# Editing a nanobody against a YggU-like protein

The target is a YggU-like protein from Plenodomus.

Target sequence: MSFTAKLTPAIRSVRGSWHLHCHVKPGVDSSRNGISAVTEDAVKVCVAAQAKGGEANDAVLHVIRCALKARRDDVTIVRGLQSRVKIVAVSSLELGDIPTNSGVQRVKRSLLSASCTY

Starting nanobody, numbered sequentially rather than by an antibody scheme: QVQLVETGGGSVQAGDSLTLSCAASERILSNADVGWYRQVPGKEREPVAALYPEDGSTNYADSVEGRFTISRDNAKNTMYLRMSSLKPEDTAVYYCAALLWDEDDDSKIYWGQGTQVTVSS

The predicted pose of the binder on its target:
């Protein structure tokens, strides 16, 4: 694990929710829309929406909701509304009393296996 | 330019407490992921504690959990590491670190110069 990932991992558990350190690339072709990678320190998200007027934020939230099968109200941006680097909080995932390490891997697998169609 | 300066290191005996301070030259700690690392000669720097700005949550290395506490004072632009029940294995150079993300997708880690902590048995 890199020094950055050890300080700021891509996925961490926070008081019954999951924080995703998302790195957003806006304005891509629609064929590239979605999660392009999950590294040790970033969930890399490409969105066709432009980086203004909140359009990229809405697209990022949609991508994450689809990937994790989460409800609209359970996915929010808690940091980085005006930045390509965002912290997305996801609550109410049905992970039960899974140990944190197992929960992180389950979230990672869900993000990597996402095949949402817009 | 961001500068981080650690103070509070020194030599203590096993079981003692010590508090490290890290002052930042700019008002960045309220918006940065901040933490403490330590390094024993011949080994890589390893994480000790982290504090996250969005909700004040923390993360600790297993070897220090329950003994060390990270905190910050945003008015003083300073973060702290309170170390209690110190062990000889805690002997290391301690570094504060701040991870700032900007509009580019590259992150940047700023490091302090380090402060020596020596714990004698």
């Amino acid at each position: 694990m890199s020094f950055t990932a050890k300080l700021t991992p891509a996925i961490r558990s926070v008081r019954g929710s999951w924080h995703l350190h998302c790195h957003v690339k806006p304005g891509v072709d629609s064929s590239r829309n979605g999660i392009s990678a999950v590294t040790e320190d970033a969930v890399k998200v490409c969105v066709a929406a432009q980086a203004k007027g909140g359009e990229a934020n809405d697209a990022v939230l949609h991508v994450i909701r689809c990937a994790l099968k989460a409800r609209r109200d359970d996915v929010t941006i808690v940091r980085g509304l005006q930045s390509r680097v965002k912290i997305v909080a996801v609550s109410s995932l049905e992970l039960g009393d899974i140990p944190t390490n197992s929960g992180v891997q389950r979230v990672k697998r869900s993000l990597l296996s996402a095949s949402c169609t817009y | 330019q961001v500068q981080l300066v650690e103070t509070g290191g020194g030599s203590v005996q096993a079981g003692d407490s010590l508090t490290l301070s890290c002052a930042a030259s700019e008002r960045i700690l309220s918006n940065a992921d901040v933490g403490w690392y330590r390094q024993v000669p011949g080994k890589e720097r390893e994480p000790v504690a982290a504090l996250y700005p969005e909700d004040g949550s923390t993360n600790y290395a297993d070897s220090v959990e329950g003994r060390f506490t990270i905190s910050r004072d945003n008015a003083k632009n300073t973060m702290y590491l309170r170390m209690s029940s110190l062990k000889p294995e805690d002997t290391a150079v301690y570094y504060c670190a701040a991870l700032l993300w900007d509009e580019d997708d590259d992150s940047k880690i700023y490091w302090g110069q380090g402060t020596q902590v020596t714990v004698s048995s």

All structures and effects on binding are computed, not measured.

## 1. What does D33A/Y52P/D104N do?

The binder's D33, in CDR1, packs against target L7 and T8, hydrogen-bonds to T8 and forms a salt bridge with R79. Its Y52, in CDR2, hydrogen-bonds to the target's L7 backbone and leans on R12, while its D104, in CDR3, grazes target R84.

The variant comes out far behind the starting design in the prediction, with no reliable placement on the target. Losing the polar contacts of D33 and Y52 is a plausible cause, and proline may also distort CDR2.

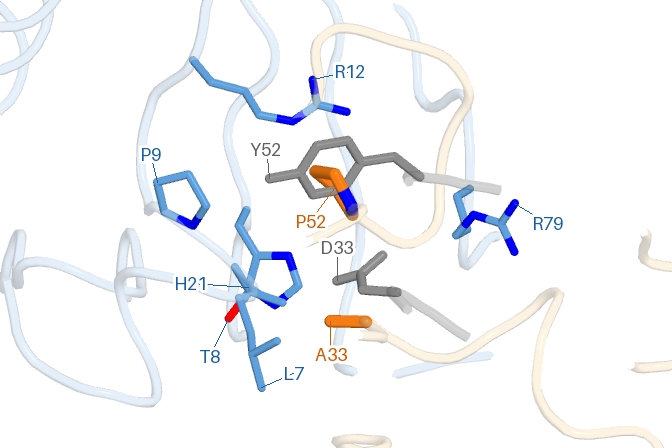
D33A and Y52P, with old side chains in gray, new ones in orange and target residues, including L7, T8, R12 and R79, in blue. Throughout, dashed lines are the polar contacts of just the one model drawn; the text goes by what most predictions agree on, which may be fewer bonds.

## 2. How does G35A fare?

The binder's G35, in CDR1, only brushes target L7.

By the model, this variant is far less likely to bind than the starting design, and its pose is uncertain. Alanine adds just a methyl group, so space beside L7 may be tight, or the backbone may need glycine's flexibility.

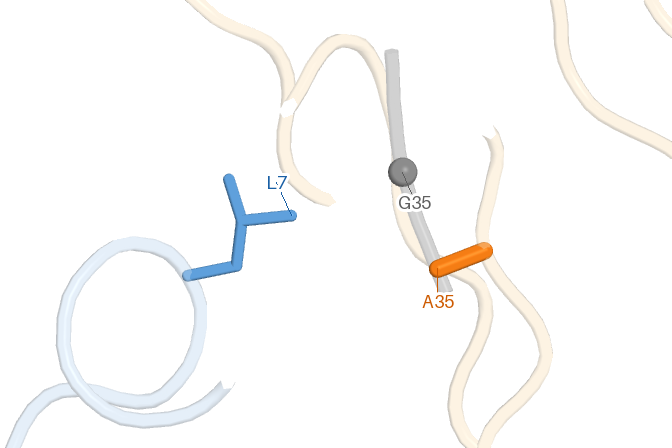
G35A beside target L7.

## 3. What follows from G35Y/Y52R/D102N?

Binder G35 lies at the edge of target L7, and binder Y52 contacts the L7 backbone and R12. In CDR3, D102 skims target S83.

The prediction puts this variant far behind the starting design and finds no dependable complex. Tyrosine could crowd L7, and arginine brings positive charge near the target's R12, but the effects cannot be separated.

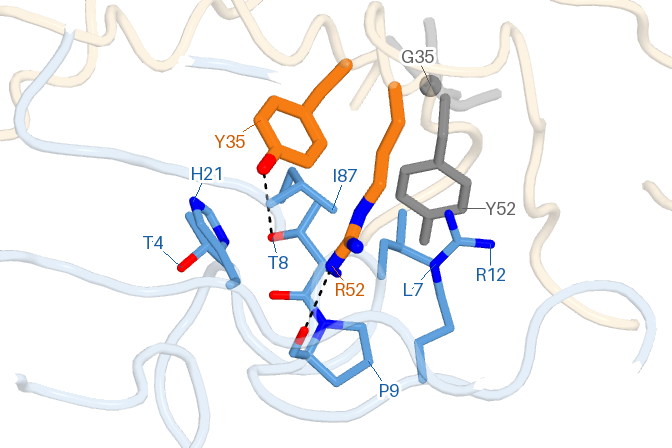
Y52R and G35Y near target L7, T8, P9 and R12.

## 4. What is the effect of E54Y?

E54, in the binder's CDR2, forms salt bridges with target R12 and R79 and a hydrogen bond with H19. It also rests against target H19, V78, R79 and I87.

The variant comes out behind the starting design in the prediction, without a trustworthy pose. A carboxylate suits a site between arginines, and a bulky, neutral ring probably cannot replace that attraction.

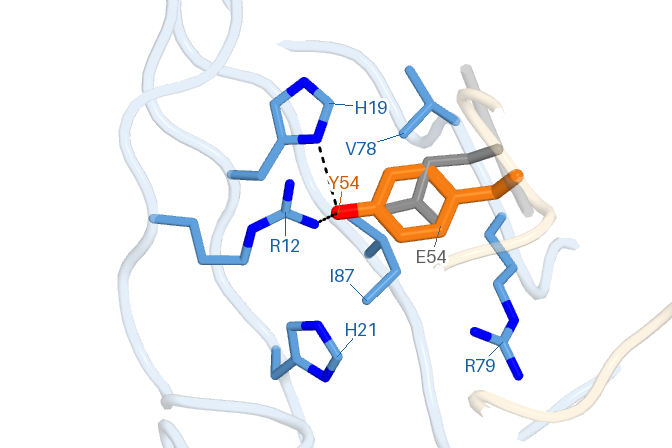
E54Y among target R12, H19, R79 and I87.

## 5. What happens with D33L?

Leucine replaces the binder aspartate that lies against target L7, hydrogen-bonds to T8 and pairs with R79.

Binding is far less likely than for the starting design, by the model, and no clear arrangement emerges. Leucine branches much like aspartate but can make neither polar contact, which suggests that shape alone is insufficient here.

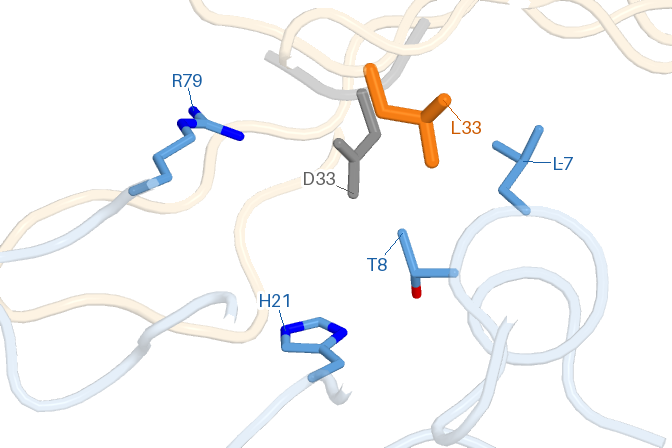
D33L with target L7, T8, H21 and R79.

## 6. How does A50I compare?

A50, in the binder's CDR2, makes only glancing contact with target L7.

This variant falls far behind the starting design in the prediction and has no convincing pose. A light contact need not mean spare room: the larger, branched isoleucine may crowd the target or neighboring binder residues.

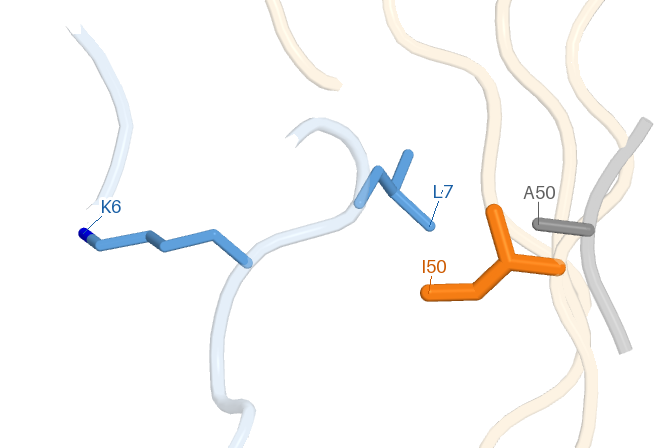
A50I beside target K6 and L7.

## 7. What does L99W/D104Y/S107G do?

All three edits lie in the binder's CDR3. L99 nestles against target T4 and T8, while D104 and S107 graze target R84 and T4, respectively.

By the model, the variant is less likely to bind than the starting design, and its placement is unresolved. The large rings may fit poorly, or glycine may loosen the loop.

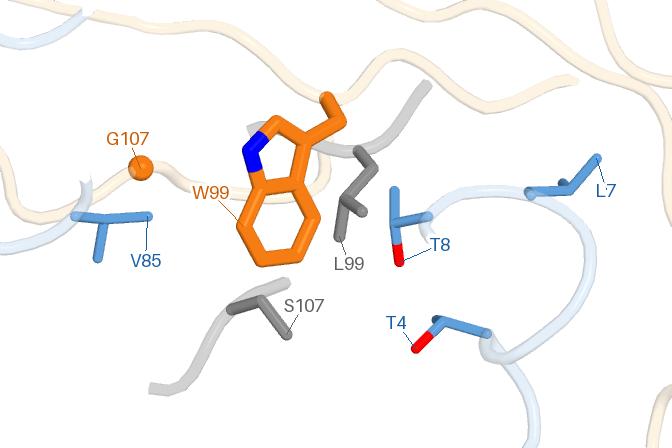
L99W and S107G near target T4, L7, T8 and V85.

## 8. How does A50I/W101S/D102L fare?

Binder A50 and D102 lightly touch target L7 and S83, respectively. W101, in CDR3, lies across target H21, V85 and I87.

The variant lands far behind the starting design in the prediction, with no reliable complex. Serine would give up tryptophan's broad nonpolar surface. However, A50I alone causes a large setback, so the cost of W101S remains unknown.

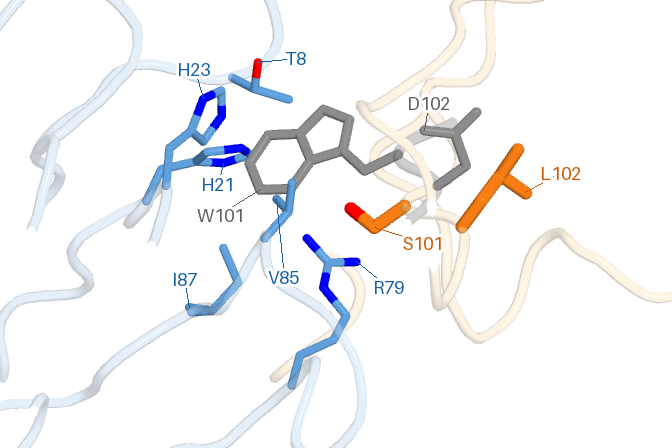
W101S and D102L near target H21, H23, V85 and I87.

## 9. What follows from Y52L/D104S?

The binder's Y52 hydrogen-bonds to the target's L7 backbone and rests on R12. Its D104 just reaches target R84.

The model makes this variant far less likely to bind than the starting design and cannot place it with confidence. Leucine lacks both tyrosine's hydroxyl and its flat ring. Proline and arginine here also accompany large losses, which points to a role for Y52, although it is never edited alone.

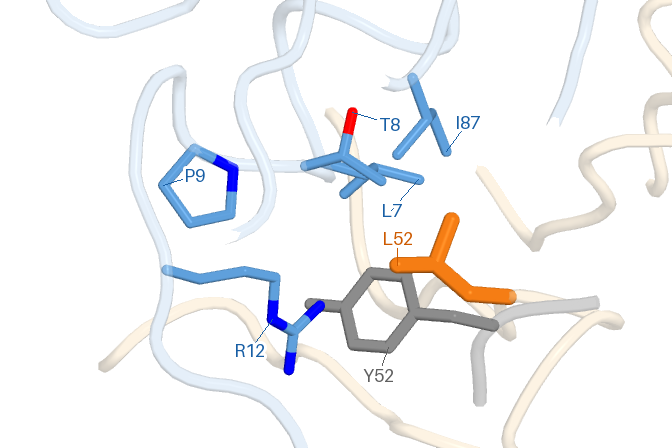
Y52L near target L7, P9 and R12.

## 10. What happens with D55F/D104G?

D55, in the binder's CDR2, meets target R15 through a salt bridge and a hydrogen bond from its own backbone. Binder D104 brushes target R84.

The variant comes out ahead of the starting design in the prediction and becomes the best design so far, carrying both edits forward. F55 keeps the backbone bond and packs against R15, while G104 still grazes R84. Binder E54 loses its hydrogen bond to target H19 and its packing against I87. A ring lying along arginine may offset the lost salt bridge, or glycine may relax CDR3, but neither edit is tested alone.

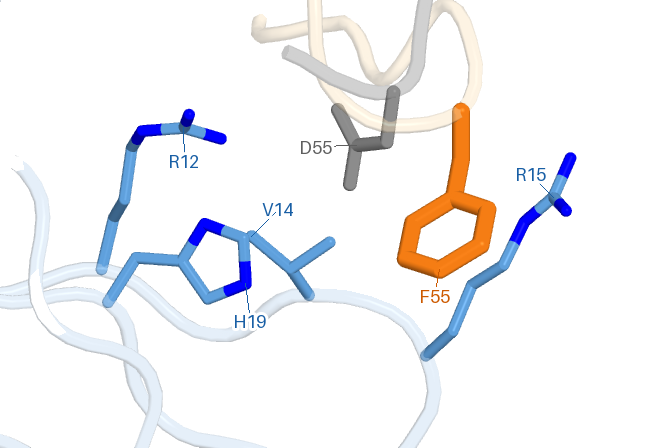
D55F with target R12, V14, R15 and H19.

## 11. What is the effect of D33N?

This edit removes the charge from binder D33, which contacts target L7 and T8 and forms a salt bridge with R79.

By the model, the variant is less likely to bind than the best design so far. The pose shifts: N33 packs against target L7 and hydrogen-bonds to its backbone, while binder Y37 and Y52 lose their bonds to that backbone. Binder Y52 now touches target E40, and binder F55 touches target T39 and E40. These gains apparently do not repay the losses at target L7, T8 and R79.

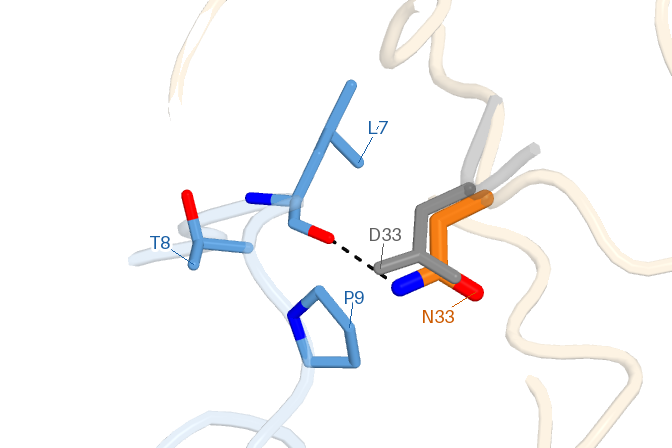
D33N near target L7, T8 and P9, with the old binder laid onto the new pose.

## 12. How does P53S compare?

P53, in the binder's CDR2, sits against target R79.

The prediction leaves this variant far behind the best design so far, with no credible pose. Proline restricts the backbone, so serine may both lose the packing and loosen the loop that presents binder Y52 and E54.

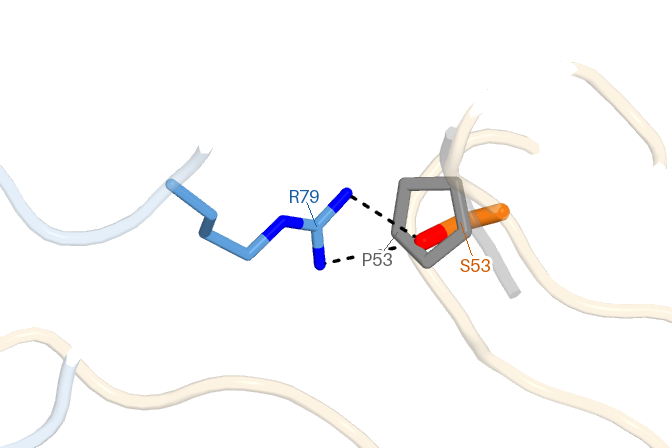
P53S beside target R79.

## 13. What does D33L/S107N do?

Binder D33 engages target L7, T8 and R79, while binder S107 now skims target V85.

Compared with the best design so far, binding is far less likely by the model, and the complex is uncertain. This echoes variant 5, so the loss of polarity at position 33 may be explanation enough.

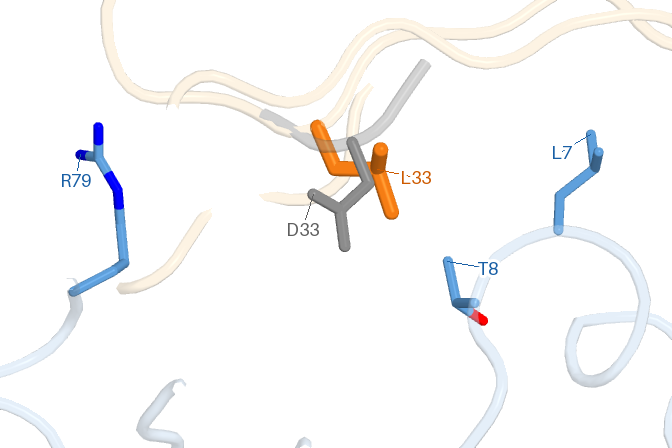
D33L near target L7, T8 and R79.

## 14. How does D33E/E54D/N59A fare?

Binder D33 contacts target L7, T8 and R79. Binder E54 pairs with target R12 and R79 and touches H19 and V78. N59, in CDR2, rests against target F3.

The variant comes out far behind the best design so far in the prediction and lacks a dependable pose. Every charge is preserved, so the reach of each acid may matter, though trimming N59 could also contribute.

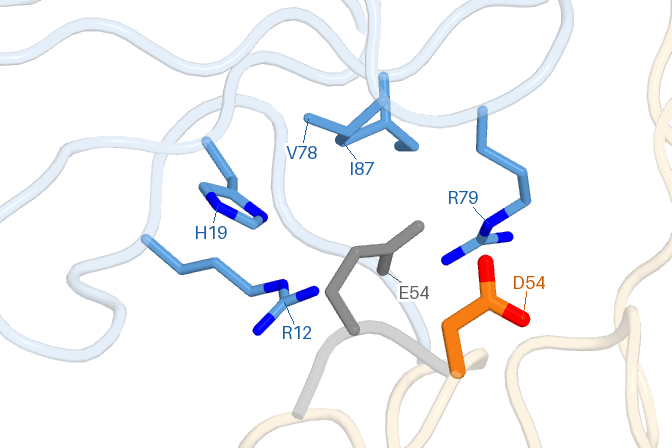
E54D near target R12, H19 and R79, with the variant laid onto the earlier design's pose.

## 15. What happens with I28T?

I28, in the binder's CDR1, has no lasting contact with the target.

This variant is more likely to bind than the best design so far, by the model, and takes its place, adding I28T to D55F/D104G. T28 makes no consistent contact either, but binder F55 gains packing against target V14. The effect may be indirect, and the contacts do not explain how it arises.

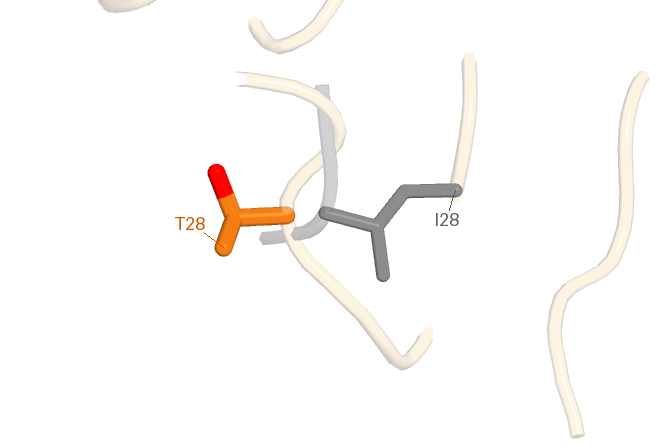
I28T, with no target residue close enough to be drawn.

## 16. What follows from D33N/F55D/S107P?

Binder D33 touches target L7, hydrogen-bonds to T8 and pairs with R79. Binder F55, which reverts to aspartate, lies against target V14 and R15. Binder S107 grazes target H23 and V85.

The variant comes out ahead in the prediction and becomes the best design so far, retaining I28T and D104G. In a shifted pose, N33 packs against target L7 and bonds to its backbone, D55 forms a salt bridge with target R12 and touches V14, and P107 rests on target V85. Binder Y37 trades backbone bonds at target A5 and L7 for bonding and packing at F3, and binder P47 moves from target A5 to K6.

D33N alone loses ground in variant 11, so its effect may depend on context. The new salt bridge or a stiffer CDR3 could support this pose, but no single edit can take the credit.

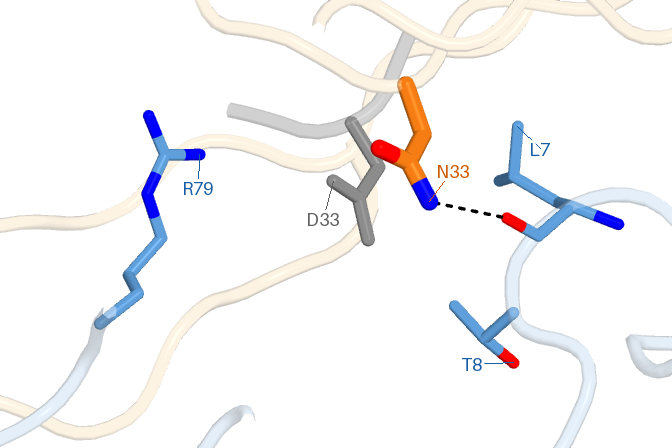
D33N with target L7, T8 and R79.

## 17. What is the effect of N31L?

N31, in the binder's CDR1, hydrogen-bonds through its backbone to target R79.

The variant comes out about level with the best design so far in the prediction and is not kept. L31 makes the same bond, which probably explains the tolerance, since that bond needs no particular side chain. Binder D106 and I109 lose their packing against target R84 and T4, respectively, at little apparent cost.

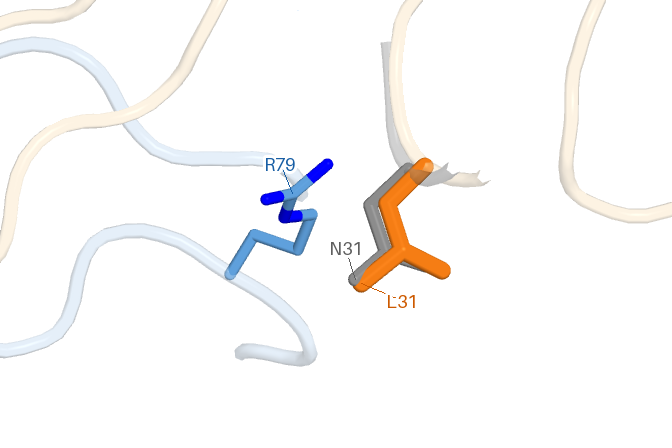
N31L beside target R79.

## 18. How does D55N/N59E compare?

Binder D55 forms a salt bridge with target R12 and touches V14, while binder N59 hydrogen-bonds to target K6.

By the model, the variant is far less likely to bind than the best design so far. N55 only brushes target V14 and R15, and E59 scarcely reaches K6 despite their opposite charges. Binder A50, D106 and I109 also lose packing against target K6, R84 and T4, respectively. The missing salt bridge and hydrogen bond are likely causes, in unknown proportions.

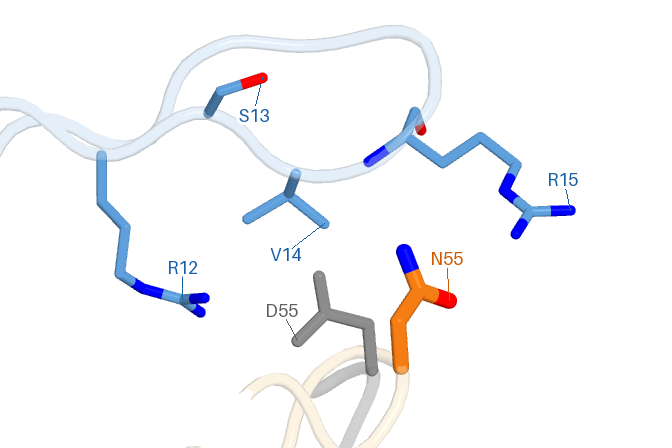
D55N with target R12, S13, V14 and R15.

## What this target wants from a binder

The overall best is variant 16, which differs from the start by I28T/D33N/D104G/S107P. It comes out far ahead of the starting design in the prediction, with a confidently modelled interface.

Its sequence: QVQLVETGGGSVQAGDSLTLSCAASERTLSNANVGWYRQVPGKEREPVAALYPEDGSTNYADSVEGRFTISRDNAKNTMYLRMSSLKPEDTAVYYCAALLWDEGDDPKIYWGQGTQVTVSS

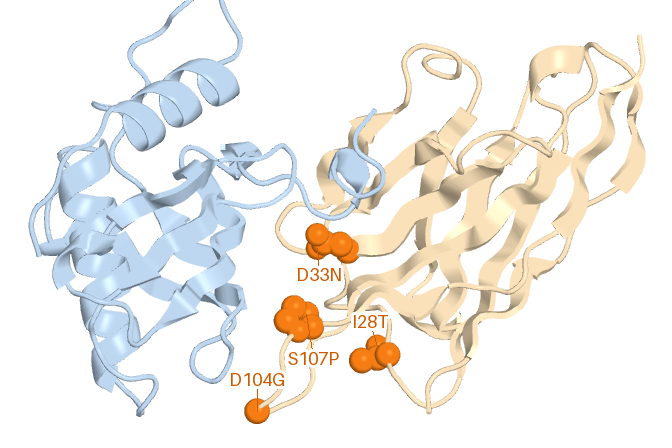
The whole final complex, with the target in pale blue, the binder in pale orange and side chains that differ from the start as orange spheres.

The predictions favor a binder that cradles the target's N-terminal stretch with aromatic and nonpolar surfaces. Framework Y37, R45 and W111 meet target F3, while binder P47, A50, L99 and I109 cover target T4 and K6 through T8. Hydrogen-bonding side chains at N33, Y37 and Y52 hold the target's backbone, and binder N59 bonds to target K6. Position 33 does best when short and polar, with aspartate or asparagine depending on the accompanying edits.

Near target R12, the model favors acids at binder E54 and D55, supported by a hydrogen bond from S57 and a proline at 53. In CDR3, the broad ring of W101 covers target R79, G80, V85 and I87, the acidic D106 pairs with target R84, and P107 packs against target V85, though none of these is tested alone.

The predictions argue against added bulk at binder positions 35 and 50, leucine at 33, serine at 53 and tyrosine at 54. With less certainty, because the edits come in groups, they also discourage replacing Y52 or disturbing the polar contacts of D55 and N59 together.